Editing a nanobody against a bacterial RNA 2',3'-cyclic phosphodiesterase

Target, RNA 2',3'-cyclic phosphodiesterase: MQPKAMNLQPEKAMPRLFIALPMPEEAQVALEPLCVGLPGVHWTPVDDFHLTLRFIGEVDHATFYEIGEFLSSVVAPPFELRLAGLGVFPPRGLPHTLWAGLEEGCHQHLMALRRRIERVLREAGVPPERRNFVPHVTLGRLTSASPEPRFAAWFARRALFRSIAFPVSAFNLYSSQLRPEGALHLLEASYDFVSGVMERA

Starting nanobody, numbered sequentially along the chain: QLQLVESGGGLVQAGGSLRLSCTASGSAEMSGWFRQGPGKEREFVAVIFKWFVGWYYVDSVKGRFTISRDNAKNTLYLQMNSLKSEDTAVYYCAAMMHNHWFFHEYWGKGTRVTVSS

Folding the sequences together gives this model.
Amino acid sequence: MQPKAMNLQPEKAMPRLFIALPMPEEAQVALEPLCVGLPGVHWTPVDDFHLTLRFIGEVDHATFYEIGEFLSSVVAPPFELRLAGLGVFPPRGLPHTLWAGLEEGCHQHLMALRRRIERVLREAGVPPERRNFVPHVTLGRLTSASPEPRFAAWFARRALFRSIAFPVSAFNLYSSQLRPEGALHLLEASYDFVSGVMERA
Amino acid sequence: QLQLVESGGGLVQAGGSLRLSCTASGSAEMSGWFRQGPGKEREFVAVIFKWFVGWYYVDSVKGRFTISRDNAKNTLYLQMNSLKSEDTAVYYCAAMMHNHWFFHEYWGKGTRVTVSS
Repeated sequence: MQPKAMNLQPEKAMPRLFIALPMPEEAQVALEPLCVGLPGVHWTPVDDFHLTLRFIGEVDHATFYEIGEFLSSVVAPPFELRLAGLGVFPPRGLPHTLWAGLEEGCHQHLMALRRRIERVLREAGVPPERRNFVPHVTLGRLTSASPEPRFAAWFARRALFRSIAFPVSAFNLYSSQLRPEGALHLLEASYDFVSGVMERA
Repeated sequence: QLQLVESGGGLVQAGGSLRLSCTASGSAEMSGWFRQGPGKEREFVAVIFKWFVGWYYVDSVKGRFTISRDNAKNTLYLQMNSLKSEDTAVYYCAAMMHNHWFFHEYWGKGTRVTVSS
């Protein structure tokens, strides 16, 4: 029988889903100090830091249940990540999103996990992702489209940002609800990686 | 891989000037100059960003240092005027970018600037 965290309420509109790695305490401790000193940014709450593996969007209840069931078949070993560098979206024009990037060297396990998830989602009837995957952890969103002088200084002072390596041991299925004060993320299911000797991909 | 080669460092008296050069093999999301003084951590001096028009300087050098770029020569310059003893440091040209999926940083070997009183 499938895991306990399947929690779709009958009265809800069609859930808007995404799959992500939650950031553990080690990553949160590294990220939280970045989230100051720049006015006009709605900073991500520390408990909401995550690395999105796949945005799915709105699905009906039957598809939601199929996704939850099929994701339980994803098998991956635990692995480590390290965050490095800061970026913006969009990469040209006026930025809306500030984010922390990923250091090279841990990508094989991450990409293998993502490929397994994409395969499982296709089996559940979810169309393949068309956009390029850019691994990142959102730090905040600008509430104003106007760049200001402190924006570049903020980046320059943090140009050498790098976290310690931190473990990743599960991926989560979330639903989100857009509200006037921002998105609300609900944990729908958590999928632990297989414990054991850590292996290279 | 991006390669960076600095030149132009040396010994100069306080109040003097130097011009540093950095030749790059390509462009980046952020590039410019960093420095590390004796017993200090490395800090930014002057930088440019691909997504932000303009140049940005650490407060201690504003009005004295000017960053510029010659796109034909793919060369970044730092004109350093009114030098002070506190400007003594190894100056590094740096470039930073997200290449495909991951963050990369590239550094020159550094060029020493010594300001004597």

All structures and binding outcomes described here are computed predictions, not measurements.

Round 1 edits the starting nanobody, the first baseline, with p.Trp51Gly, p.Trp101Asn and p.Phe103Leu. Binder Trp51 touches target Val88 and Phe155, Trp101 meets target Phe133 and Pro135, and Phe103 covers target Ala84 and Gly85. Predicted binding is greatly reduced. No reliable complex emerges, perhaps because so much aromatic surface disappears at once, and the edits are discarded.

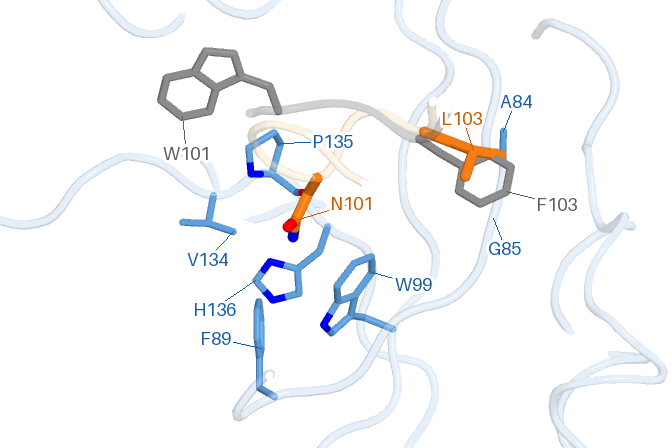
Edits p.Trp101Asn and p.Phe103Leu, with old side chains gray and new ones orange, near target Ala84, Gly85 and Pro135 in blue. Dashes in these pictures mark polar contacts in a single prediction; the text goes by what most predictions agree on, which may be fewer bonds.

Round 2 tries p.Phe103Thr. Besides covering target Ala84 and Gly85, binder Phe103 shares a backbone hydrogen bond with target Leu102. The variant is a much poorer predicted binder and is dropped. Threonine keeps these contacts and adds a hydrogen bond to the target Ala84 backbone, which apparently cannot replace a broad ring lying over small strand residues.

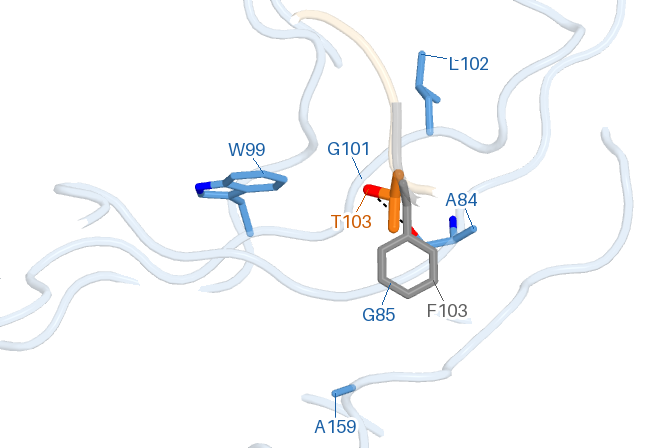
Edit p.Phe103Thr beside target Ala84, Gly85 and Leu102.

Round 3 combines p.Phe49Tyr, p.Trp101Asn and p.Phe102Tyr. Binder Phe49 rests on target helix residues Ala152, Phe155 and Ala156, Trp101 on target Phe133 and Pro135, and Phe102 on target Leu102 through Glu104 and His107. Predicted binding is improved, and all three edits enter the baseline. Tyr49 now hydrogen bonds to the target backbone at Phe155 and Ala156, Asn101 to the backbone of target Phe133, and Tyr102 to target His107. The tyrosines plausibly help by adding polar contacts while keeping their rings, though this round isolates no edit.

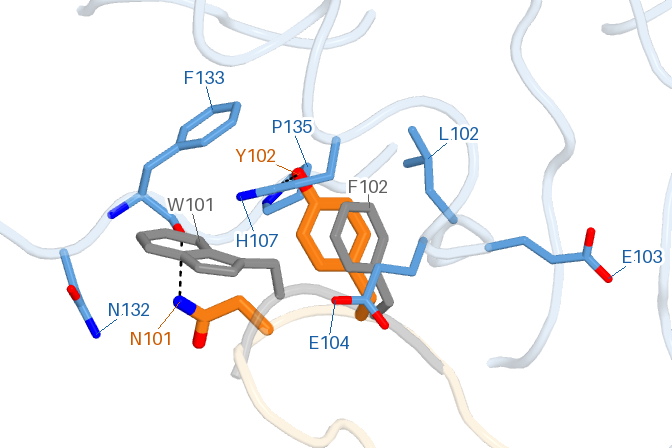
Edits p.Phe102Tyr and p.Trp101Asn with target His107, Phe133 and Pro135.

Round 4 introduces p.Ala28Thr, p.Trp51Gly and p.His98Asn. Binder Ala28 has no lasting contact, Trp51 touches target Gly87, Val88 and Phe155, and His98 leans on target Trp99. The set is predicted to be strongly deleterious and is rejected. Thr28 and Gly51 do not engage the target, Asn98 only grazes target Trp99, and the nanobody shifts. The lost rings are the likeliest cause.

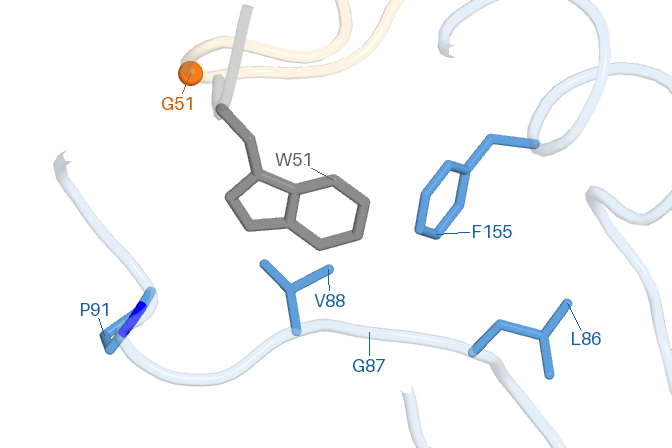
Edit p.Trp51Gly near target Gly87, Val88 and Phe155.

Round 5 makes p.Tyr56Ile. Binder Tyr56 touches target Ala153 and Ala156 and hydrogen bonds to target Arg157. The result is a better predicted binder and becomes the baseline. Ile56 sits against target Ala152 and Ala153, while binder Arg42 gains contact with target Leu160. A compact hydrophobic side chain seems to suit this alanine-rich helix face, even at the cost of a hydrogen bond.

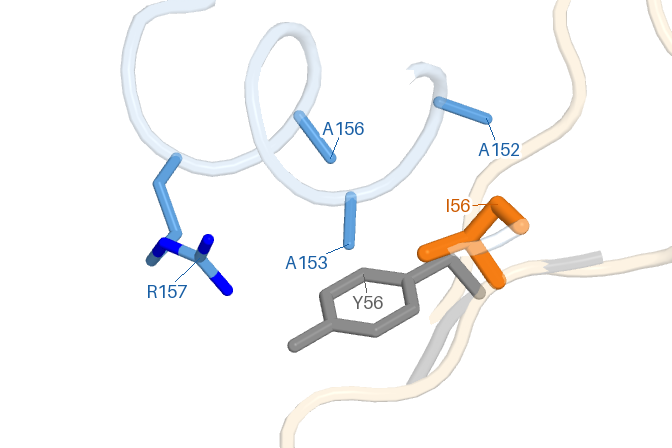
Edit p.Tyr56Ile with target Ala152, Ala153, Ala156 and Arg157.

Round 6 applies p.Tyr102Phe. Binder Tyr102 lies among target Leu102, Glu104 and Pro135 and hydrogen bonds to target His107. Predicted binding is reduced, so tyrosine stays. Phenylalanine reaches target Leu110 and Met111 but cannot make that bond, and neighboring binder Asn101 changes partners. The hydroxyl appears to be worth more than the extra nonpolar contact.

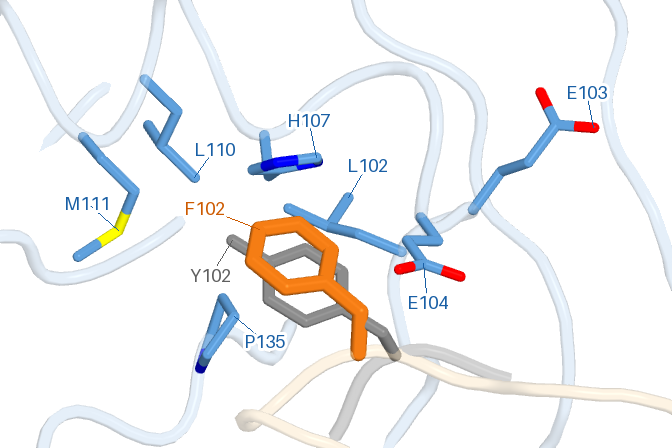
Edit p.Tyr102Phe among target His107, Leu110, Met111 and Pro135.

Round 7 tests p.Ile56Glu, where the isoleucine contacts target Ala152 and Ala153. This is predicted to be highly deleterious and is not kept. The nanobody can no longer be placed with confidence. Burying a carboxylate against alanine methyl groups would be costly, which is a plausible explanation.

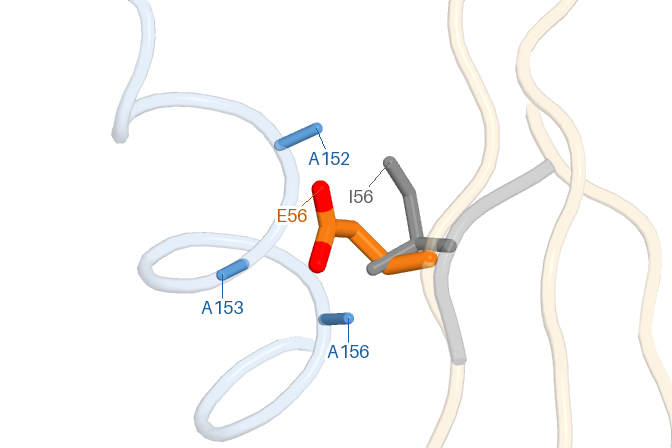
Edit p.Ile56Glu near target Ala152, Ala153 and Ala156.

In round 8, p.Phe103Met replaces the ring over target Ala84 and Gly85. Predicted binding is sharply reduced, and the baseline stands. Methionine retains the same partners and the backbone bond to target Leu102, so the contacts do not explain the loss. A flexible chain may cover the strand less well than a rigid ring.

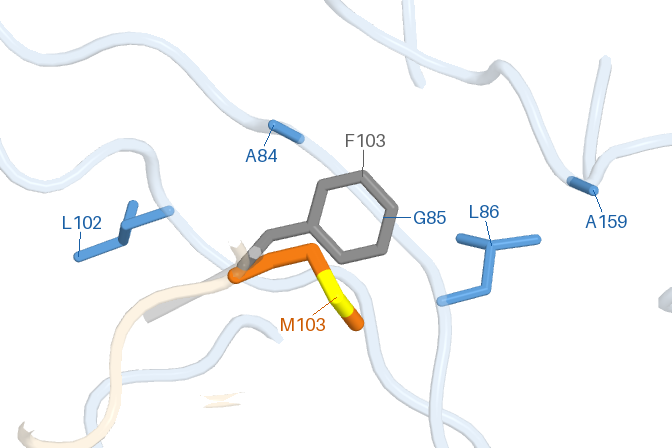
Edit p.Phe103Met beside target Ala84, Gly85 and Leu102.

Round 9 changes the same ring over target Ala84 and Gly85 with p.Phe103Leu. This gives a poorer predicted binder, which is set aside. Local contacts persist, although binder Met96 loses target Ala159. Leucine costs less than threonine or methionine, perhaps because its branched hydrocarbon bulk better approximates the ring.

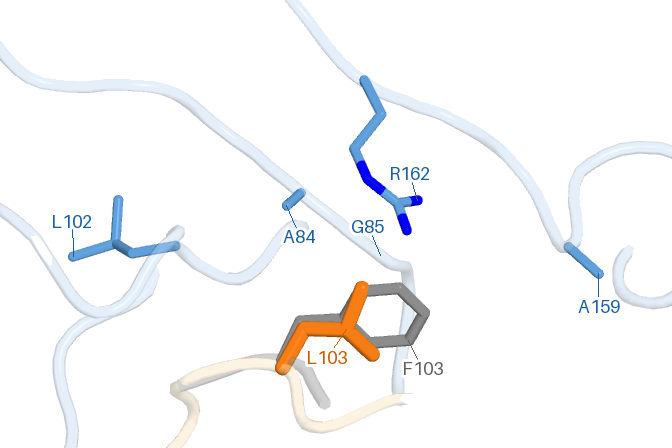
Edit p.Phe103Leu with target Ala84, Gly85 and Ala159.

Round 10 makes p.Tyr102Lys, at the residue that touches target Leu102, Glu104 and Pro135 and bonds to target His107. Predicted binding is greatly reduced, and tyrosine is retained. Lysine touches only target His107, and binder Asn101 loses its hydrogen bonds to the target backbone. The ring probably both fills this site and steadies the binder loop.

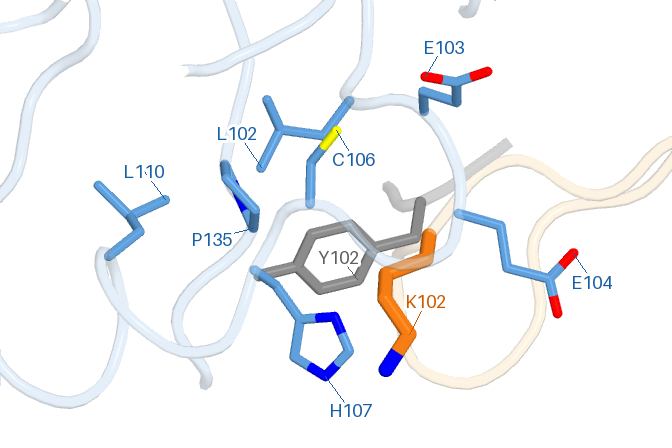
Edit p.Tyr102Lys among target Leu102, Glu104, His107 and Pro135.

Round 11 tries p.Asn101Asp. In this baseline, binder Asn101 touches target Trp99, Val134 and Pro135 and hydrogen bonds to the target backbone at Leu102 and Pro135. The edit is predicted to be strongly deleterious and is dropped. Aspartate merely brushes the surface, and binder Tyr102 loses its bond to target His107. Although similar in shape, aspartate is charged and lacks the amide donor, which likely suits this site poorly.

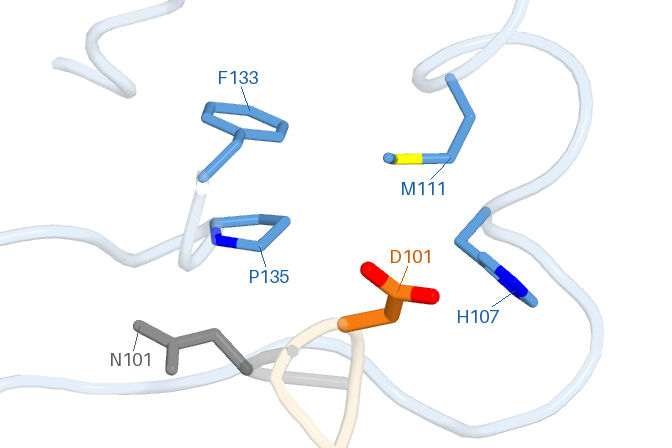
Edit p.Asn101Asp near target His107, Phe133 and Pro135, with the old binder overlaid on the new pose.

Round 12 introduces p.Val53Ser at a binder position with no persistent target contact. Predicted binding is improved, and the edit joins the baseline. Serine makes no lasting contact either, so any explanation is indirect. Binder Ile56 gains target Ala156, binder His104 bonds to target Glu104, and binder Asn101 trades its hydrogen bonds for one to the target Phe133 backbone, suggesting a subtle resettling of the loops.

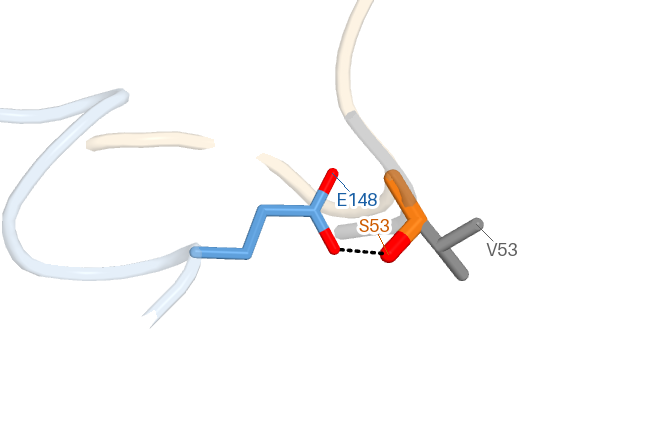
Edit p.Val53Ser with target Glu148.

Round 13 combines p.Tyr102Ser, p.His104Phe and p.Glu105Trp. Binder Tyr102 and His104 hydrogen bond to target His107 and Glu104 respectively, and binder Glu105 forms a salt bridge with target Arg162. The variant is a far poorer predicted binder and is discarded. The nanobody moves, putting Ser102 by target Trp99, Phe104 on target Ala84 and Gly85, and Trp105 on target Ala159. Together, the lost polar pairs may have held the loop in register.

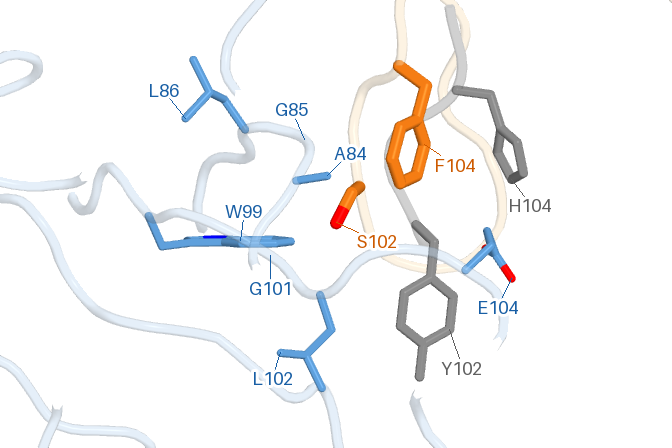
Edits p.Tyr102Ser and p.His104Phe near target Ala84, Gly85 and Trp99, with the old binder overlaid on the new pose.

Round 14 applies p.Trp51Met, p.Phe52Val and p.Ile56Leu. Binder Trp51 meets target Val88 and Phe155, Phe52 meets target Glu148 and Ala152, and Ile56 spans target Ala152, Ala153 and Ala156. Predicted binding is much reduced, and none is kept. Met51 touches target Pro91 instead, Val52 disengages, and Leu56 slides toward target Arg157. Lost aromatic packing is a likely cause, but the effects cannot be separated.

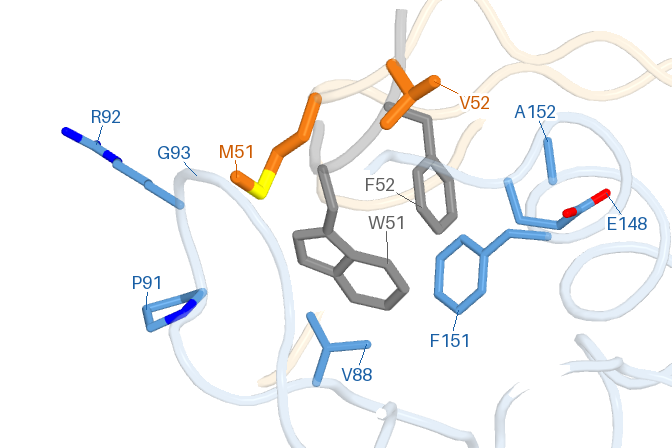
Edits p.Trp51Met and p.Phe52Val with target Val88, Pro91, Glu148 and Ala152.

Round 15 tests p.His98Val, replacing the ring that rests against target Trp99. The change is predicted to be highly deleterious, so histidine remains. Valine makes no stable contact, and binder Phe103 now touches target Trp99 and Gly101. Like asparagine earlier, valine seems too short to engage the tryptophan well.

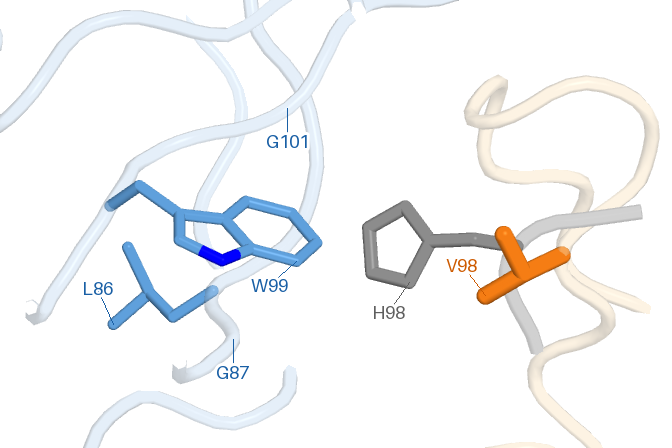
Edit p.His98Val near target Trp99 and Gly101.

Round 16 repeats p.Phe103Leu on the current baseline, where the ring still covers target Ala84 and Gly85. Predicted binding is again reduced, and phenylalanine stays. Leucine keeps the local contacts while binder Met96 once more loses target Ala159. The repeat supports a preference for a flat ring here.

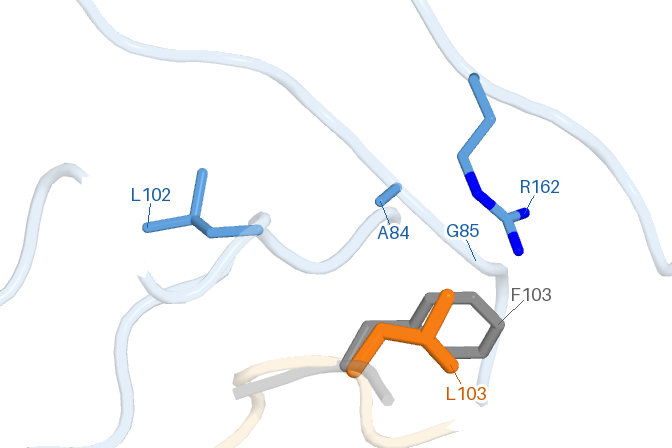
Edit p.Phe103Leu beside target Ala84, Gly85, Leu102 and Arg162.

Round 17 makes p.His104Phe alone, at the binder residue that touches and hydrogen bonds to target Glu104. A much poorer predicted binder results and is rejected. Phenylalanine lies against target Ala159, the nanobody shifts, and binder Tyr49 loses its bond to target Phe155. The target carboxylate probably needs a polar partner.

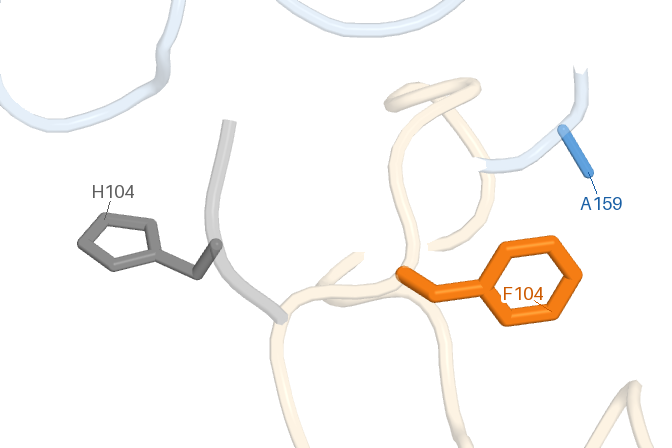
Edit p.His104Phe near target Ala159, with the old binder overlaid on the new pose.

Round 18 tries p.Ile56Tyr, where isoleucine spans target Ala152, Ala153 and Ala156. The edit is predicted to be deleterious and is not adopted. Tyrosine touches only target Ala152, consistent with a larger ring fitting this helix face less closely.

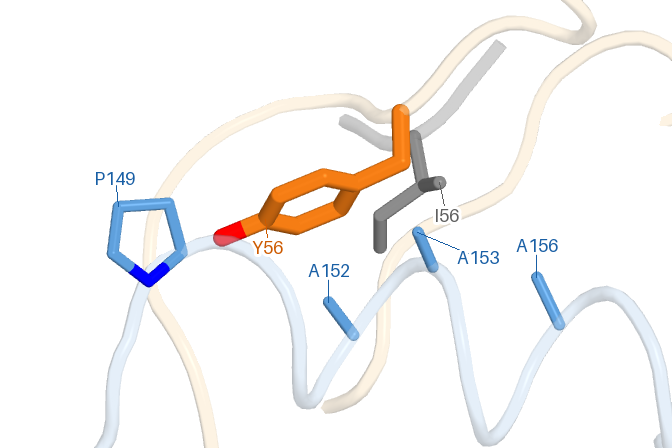
Edit p.Ile56Tyr with target Ala152, Ala153 and Ala156.

The best design is the baseline from round 12, a far better predicted binder than the start, with a confidently modelled interface. It carries p.Phe49Tyr, p.Val53Ser, p.Tyr56Ile, p.Trp101Asn and p.Phe102Tyr.

Final nanobody: QLQLVESGGGLVQAGGSLRLSCTASGSAEMSGWFRQGPGKEREFVAVIYKWFSGWIYVDSVKGRFTISRDNAKNTLYLQMNSLKSEDTAVYYCAAMMHNHNYFHEYWGKGTRVTVSS

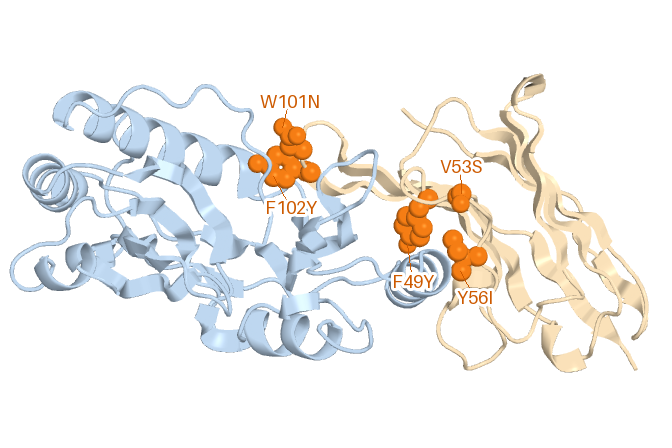
The final complex, with the target pale blue, the binder pale orange and side chains that differ from the start as orange spheres.

Along the target's strands and around its His107, the predictions favor a binder loop that combines rings with well-placed polar groups. They favor His98 against target Trp99, neutral Asn101 by the target backbone, Tyr102 bonded to target His107, Phe103 over target Ala84 and Gly85, and His104 paired with target Glu104. Binder Glu105 adds a salt bridge to target Arg162, though it is never edited alone.

On the target's alanine-rich helix, the predictions favor compact, hydrophobic Ile56 in the binder, with small, polar Ser53 just outside the interface. Binder aromatics Tyr49, Trp51 and Phe52 complete this patch, on evidence from combined edits only. The changes they disfavor are glutamate at binder position 56, aspartate at 101, lysine at 102, removal of the contacting rings, and phenylalanine in place of a hydrogen-bonding ring at 102 or 104.